# Mutations in an antibody Fv directed at a cyanobacterial DUF4926 protein

The target, a DUF4926 domain-containing protein from Cyanophyceae: MSTSVTEAFTGTIEFLDLEGGVWVLTTDQGQHYALFRAPQELLIEGLGVTIQGSLKSDMMTAAQVGEVLEVQSFTTQTP

The starting Fv, heavy and light variable domains: VH: QVQLVQSGAEVKKPGASVKVSCKAFGYTFTRHLMHWVRQAPGQGLEWVGWIVLVSDDTNYAQKFQGRVTMTRDTSISTAYMELSRLRSDDTAVYYCARGHMSNLAADIWGQGTMVTVSS VL: DIQMTQSPSSVSASVGDRVTIACRASESVGLDLNWYQQRPGKAPQLLIYAASTLQSGVPSRFSGSGSGTDFTLTINSLQPEDFATYYCQQTRGPTLTFGGGTKLEIK

In silico complex, binder last:
Amino acid sequence: MSTSVTEAFTGTIEFLDLEGGVWVLTTDQGQHYALFRAPQELLIEGLGVTIQGSLKSDMMTAAQVGEVLEVQSFTTQTP
Amino acid sequence: QVQLVQSGAEVKKPGASVKVSCKAFGYTFTRHLMHWVRQAPGQGLEWVGWIVLVSDDTNYAQKFQGRVTMTRDTSISTAYMELSRLRSDDTAVYYCARGHMSNLAADIWGQGTMVTVSS
Amino acid sequence: DIQMTQSPSSVSASVGDRVTIACRASESVGLDLNWYQQRPGKAPQLLIYAASTLQSGVPSRFSGSGSGTDFTLTINSLQPEDFATYYCQQTRGPTLTFGGGTKLEIK
């Protein structure tokens, strides 16, 4: 069992039209991180953010869009 | 058709345990989490906990810590809630509800399972 | 745990009325607030998530507002099928507590 490490992840919030919908953070490199336990303030399509969170590698197959990122906190990028 | 179908009513004595099942139909079971919520007769809703179905990660309400266990069998798309050391104030309808992984919203509910605890 | 207080505990109203139900959290929950409807003898149904977003299939006469600690569910032009009990629930956690419910009776 891997130990969770809190890291920073920067990108844009998107909603992908998959079964039931999937909220993701998309980096400028095109990487998707599926969001888990996100505060509702974060779940705004197009929002630029830095998320403090940890990767949940044991949940990756559920997301089918990339690694699962458990959200701990976030800050918005300046407009 | 998306639905959750729960096991039938149970009558138990104080001190016993009960295990309620919740079978999912019509969607990919492991892409969600499952909430368990109970409602005593004539009372409001009380959240018991959730389980992430792909990994079995759980989160229980504080008052149920040490008495509740949530499990699942992904091969038959079924979630379980077991409550031990039952007492009369555990008498309630127990619901399972599908939760969204990102925002935790419970959008599909089972029909409920009545658990009666009487001496 | 975050306590959720609903008011009123019950209300009687007529078809066509505008009804407002309040929900207050003991500490800020941001927008992590859902509303559920439970008709007699039935399982709850999701009405609103993220404080103000209508679930698919929910009639537009339902609306939600608020953030932080104070939230409101509004039913415009009450219909006979709206006879139910309404619950708020916060999802900020770690325990996802419900309000005590508001029973809506139609005269």

The site comprises strand residues including Trp23, Leu35 and Phe36, helical Gln40 and Glu41, and loops bearing Glu19, Arg37, Ala38, Leu43 and the region around Met59. In the starting design, CDR-H3 pairs its backbone with target Arg37 and Ala38, CDR-H2 covers Phe36 and Met59, CDR-H1 reaches Glu19, and the light chain meets Gln40 and Glu41.

Binder residues are labelled heavy or light and numbered sequentially along each chain, not by an antibody scheme; all other residues are the target's. Every structure and binding effect described here is computed, not measured.

1. With heavy Asn103→Gly, the complex is predicted to form about as readily as with the starting design. The CDR-H3 asparagine only grazes target Ala38, Gln40 and Leu43, and glycine keeps a marginal contact with Gln40. The side chain appears to contribute little, and the starting sequence remains the working design.

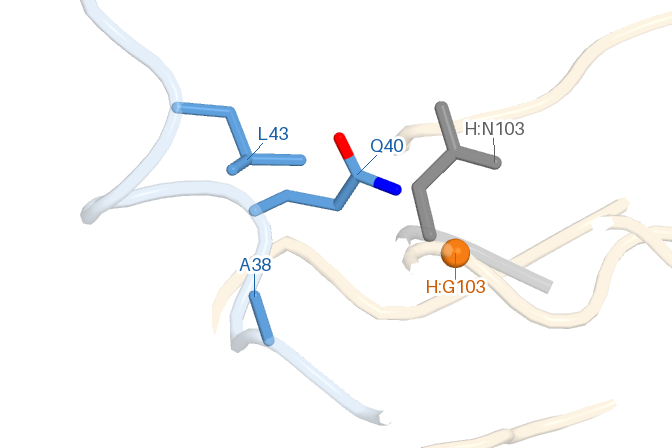
Heavy Asn103→Gly, with the old side chain in gray, the new residue in orange, and target Ala38, Gln40 and Leu43 in blue. Throughout, dashed lines are the polar contacts of just the one model drawn; the discussion ignores those that don't recur across predictions.

2. The computed affinity of heavy Val54→Ile/His100→Pro/Asn103→Asp comes out behind that of the working design. In CDR-H2, isoleucine rests against target Met59 and Ala62, as valine does. In CDR-H3, proline gives up the histidine's faint contacts with target Gly20, Gly21 and Trp23, while aspartate settles against Gln40. Light Leu31 gains a backbone hydrogen bond to Glu41, but heavy Ser102 loses its bonds to the backbones of Leu35 and Arg37. Proline may distort the loop, although no single mutation can be blamed. None is kept.

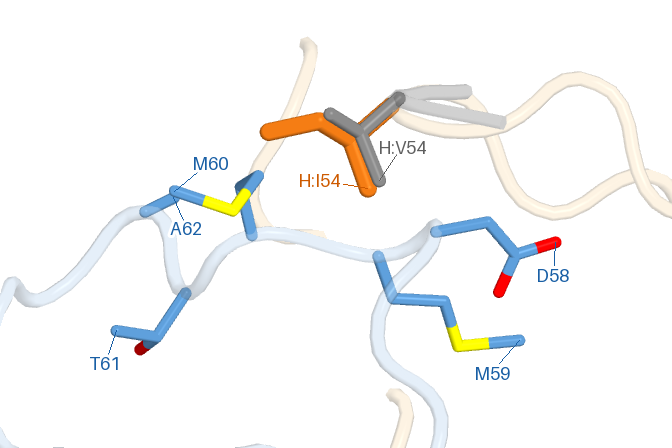
Heavy Val54→Ile beside target Asp58, Met59, Met60, Thr61 and Ala62.

3. Following light Pro94→Glu, the modelled complex is more stable. The CDR-L3 proline has no lasting contact with the target, whereas glutamate hydrogen-bonds through its backbone to Arg37. Since no salt bridge appears, the gain plausibly comes from freeing the main chain from the proline ring. This variant becomes the working design.

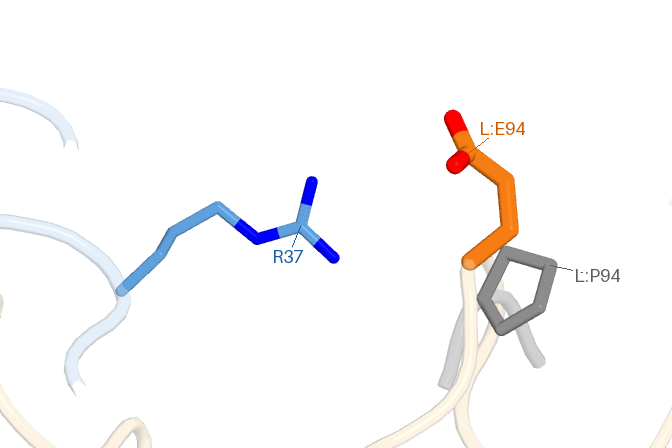
Light Pro94→Glu with target Arg37.

4. Heavy Val54→Ile, taken alone, has decreased predicted affinity relative to the working design. Valine contacts target Met59, Thr61 and Ala62; isoleucine retains only Met59, and heavy Arg31 loses contact with Gln64. In this sequence background, the extra methylene may disturb the fit against the target loop. Valine stays.

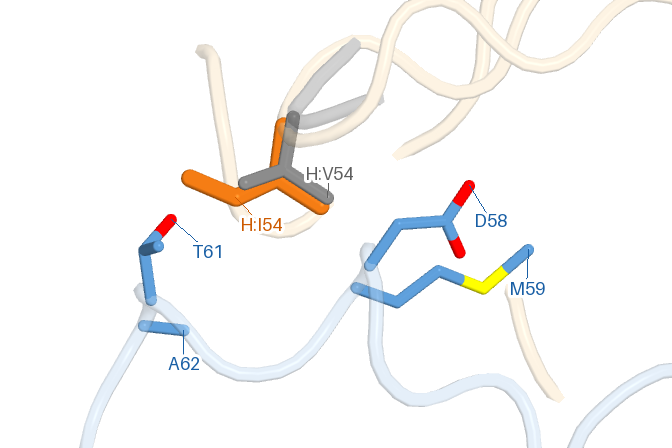
Heavy Val54→Ile with target Asp58, Met59, Thr61 and Ala62.

5. Predicted affinity for heavy Ser102→Phe goes down sharply. This CDR-H3 serine lies against target Trp23 and donates a side-chain hydrogen bond to the Leu35 backbone. Phenylalanine cannot make that bond, though it keeps the Trp23 contact and the backbone pairing with Arg37 and Ala38, and also reaches Leu43. Heavy Leu104 gains contact with Arg37, while light Glu94 loses its bond to that residue. The ring is probably too bulky to fit without rearranging its surroundings, and the mutation is dropped.

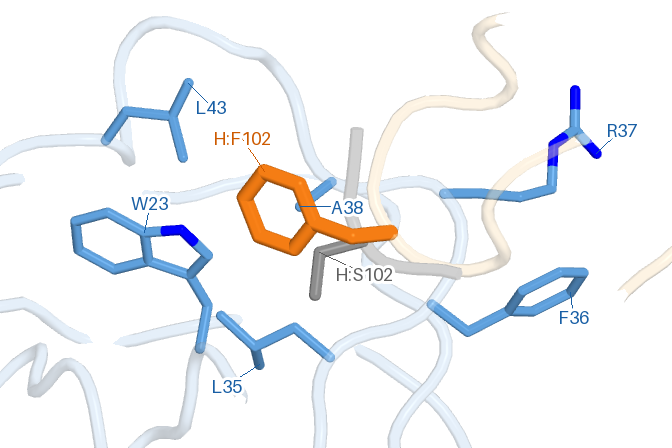
Heavy Ser102→Phe among target Trp23, Leu35, Phe36, Arg37, Ala38 and Leu43.

6. Heavy Ala105→Val seems to help predicted binding. The CDR-H3 alanine makes no persistent target contact, and valine only brushes Gln40, so the contacts do not explain the gain. Heavy Ser102 even loses its hydrogen bond to Leu35, which suggests that this bond is dispensable and that bulk is the greater problem in design 5. The valine joins the working design.

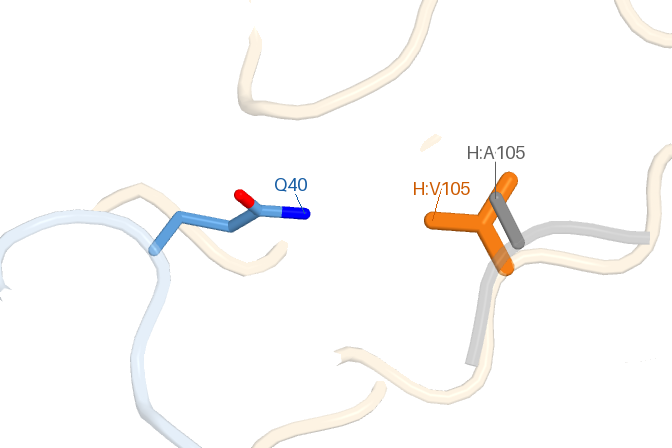
Heavy Ala105→Val near target Gln40.

7. If the binder undergoes light Glu94→Asp, its complex is expected to form about as readily. Both residues make the backbone hydrogen bond to target Arg37. Shortening the side chain has little effect, consistent with a main-chain role, although a contribution from the shared negative charge cannot be excluded. Glutamate is retained.

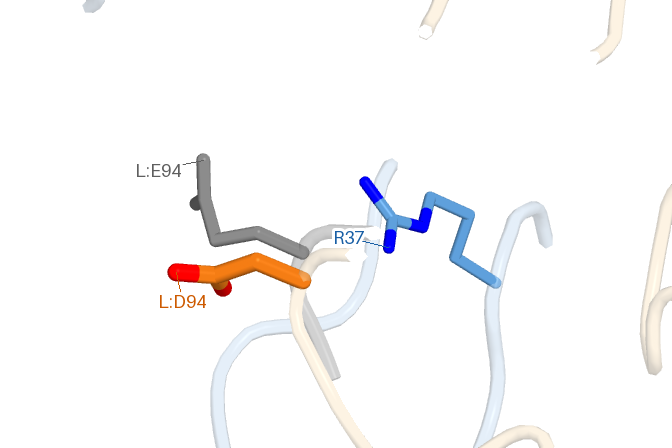
Light Glu94→Asp with target Arg37.

8. Set against the working design, heavy Asp57→Gly comes out behind in computed affinity. The CDR-H2 aspartate leans on target Met59 while sitting near the like-charged Asp58. Glycine removes both the possible repulsion and the packing, and light Asp32 loses contact with Pro39. Lost packing or added loop flexibility may outweigh any electrostatic relief. The mutation is not kept.

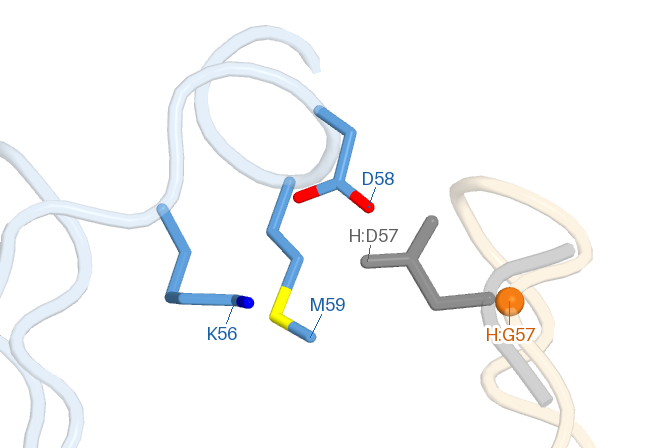
Heavy Asp57→Gly beside target Lys56, Asp58 and Met59.

9. Following heavy Arg31→Met/His32→Phe/Asp57→Glu, the complex is predicted to be more stable. In CDR-H1, methionine gives up the arginine's salt bridge to target Glu19 but still lies against it and adds Ala62. Phenylalanine also meets Glu19, where histidine has no consistent contact, and heavy Thr28 gains packing there. In CDR-H2, the longer glutamate reaches target Lys56 to form a salt bridge, while staying on Met59 and near Asp58. Light Asp32 again loses Pro39. Both the closer packing and the new ion pair could help, but their effects are not separated. All three mutations enter the working design.

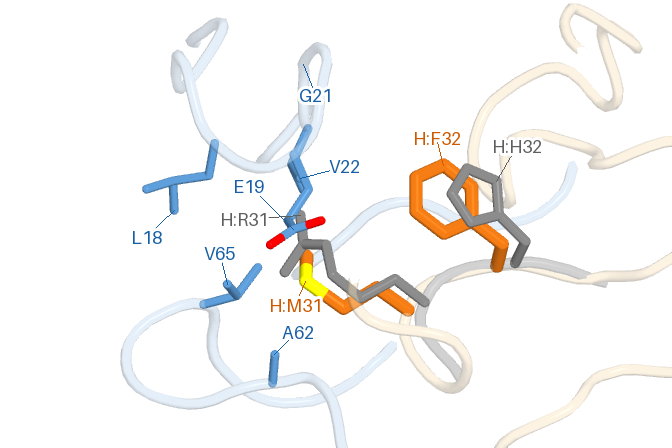
Heavy Arg31→Met/His32→Phe with target Leu18, Glu19, Gly21, Val22, Ala62 and Val65.

10. Light Leu31→Phe has a modelled affinity roughly matched to the working design. Either CDR-L1 side chain rests against target Glu41, and the larger ring finds no additional partner. Leucine stays.

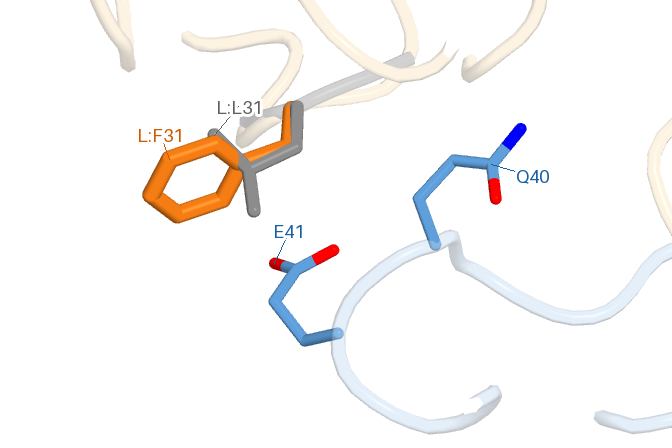
Light Leu31→Phe beside target Gln40 and Glu41.

11. Predicted affinity for heavy Asn103→Ser stays about the same. Asparagine by now packs against target Gln40 and Leu43; serine only skims these and Ala38, while light Asp32 gains contact with Gln40. As with glycine earlier, a smaller residue seems to be tolerated. The working design is unchanged.

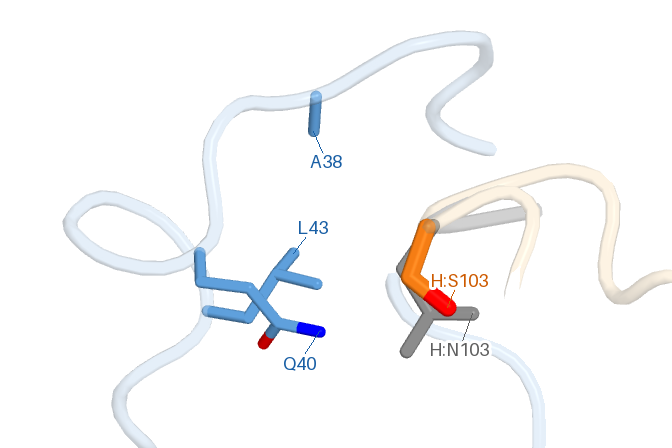
Heavy Asn103→Ser with target Ala38, Gln40 and Leu43.

12. Light Arg92→His seems not to matter for computed binding. The CDR-L3 arginine forms a salt bridge with target Glu41, whereas histidine has no sustained target contact. The close approach of light Asp32 to the like-charged Glu41 also disappears, so a lost attraction and a lost repulsion may cancel. Arginine is retained.

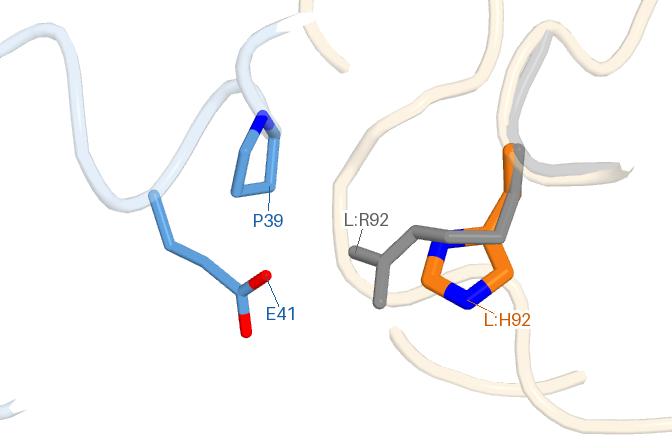
Light Arg92→His near target Pro39 and Glu41.

13. If the current working design undergoes heavy Val54→Ile, the complex is predicted to form about as readily. Valine now contacts target Met59 and Met60, and isoleucine only Met59. Unlike in design 4, valine has no Thr61 or Ala62 contacts to lose, which may explain why the cost depends on the background. Valine stays.

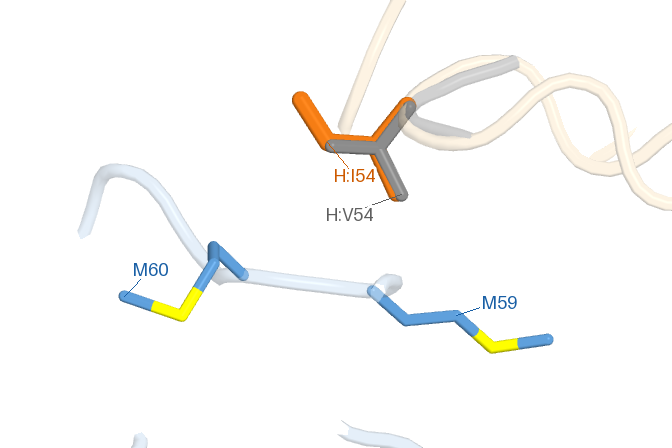
Heavy Val54→Ile with target Met59 and Met60.

14. The expected affinity of heavy Trp50→Tyr comes out about even with the working design. The CDR-H2 tryptophan covers target Phe36 and Arg37; tyrosine keeps the Phe36 contact and hydrogen-bonds to Arg37 instead. Heavy Ser55 gains contact with Met59, and heavy Leu104 with Arg37, perhaps compensating for the smaller ring. Tryptophan is kept.

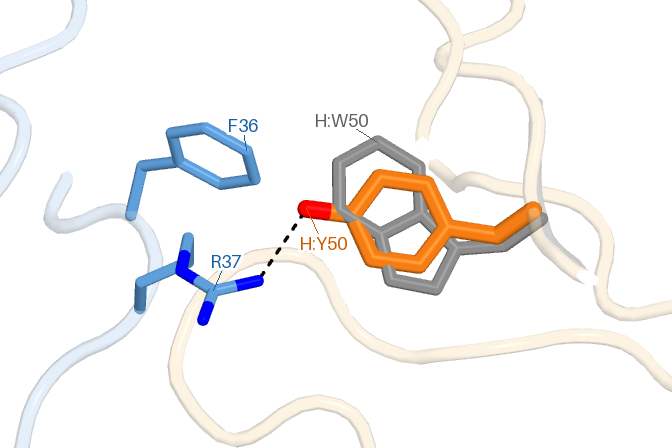
Heavy Trp50→Tyr against target Phe36 and Arg37.

15. Following light Ala50→Asn, the modelled complex is less stable. The CDR-L2 alanine sits against target Gln40, and asparagine keeps that contact while adding a hydrogen bond through its own backbone. The contacts do not account for the decline; the cost of partly burying a polar amide is one possibility. Alanine stays.

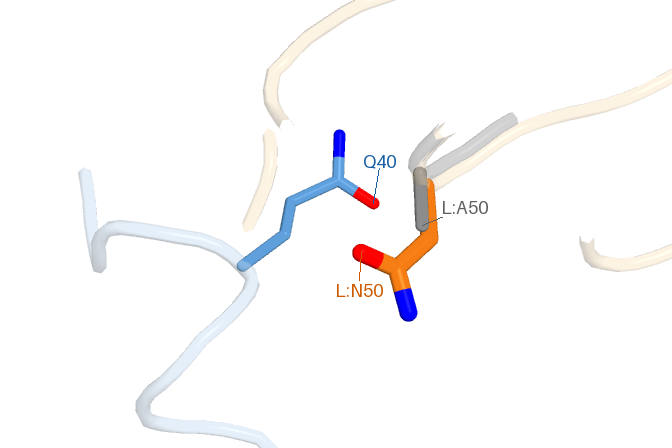
Light Ala50→Asn beside target Gln40.

The best design overall is design 9, which carries heavy Arg31→Met/His32→Phe/Asp57→Glu/Ala105→Val and light Pro94→Glu. It is predicted to bind far better than the starting design, and its interface is modelled with confidence.

Its sequence: VH: QVQLVQSGAEVKKPGASVKVSCKAFGYTFTMFLMHWVRQAPGQGLEWVGWIVLVSDETNYAQKFQGRVTMTRDTSISTAYMELSRLRSDDTAVYYCARGHMSNLVADIWGQGTMVTVSS VL: DIQMTQSPSSVSASVGDRVTIACRASESVGLDLNWYQQRPGKAPQLLIYAASTLQSGVPSRFSGSGSGTDFTLTINSLQPEDFATYYCQQTRGETLTFGGGTKLEIK

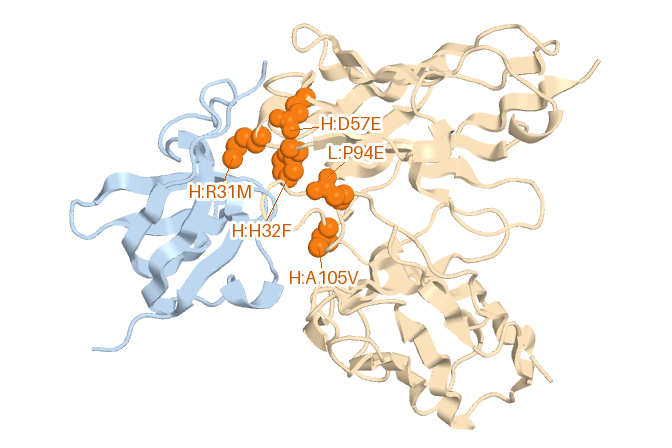
The whole final complex, with the target in pale blue, the binder in pale orange, and side chains that differ from the start as orange spheres.

The predictions favor a binder that engages target Arg37 largely through main-chain hydrogen bonds. Heavy Met101 and Ser102 pair with the Arg37–Ala38 backbone, and light Gly93 and Glu94 add backbone bonds to Arg37. This arrangement suits a small residue at heavy 102 and glutamate or aspartate at light 94. Beside it, an aromatic at heavy 50 covers target Phe36, and valines at heavy 52 and 54 meet Met59. Hydrophobic residues at heavy 31 and 32 against Glu19, with a glutamate at heavy 57 reaching Lys56, are favored as a set. Valine is preferred to alanine at heavy 105, for unclear reasons.

Heavy 103, light 31 and light 92 tolerate the replacements tried. The predictions argue against a bulky ring at heavy 102, glycine at heavy 57, proline at light 94 and asparagine at light 50, while isoleucine at heavy 54 is at best neutral. Proline at heavy 100 is suspect, though it is tested only in combination.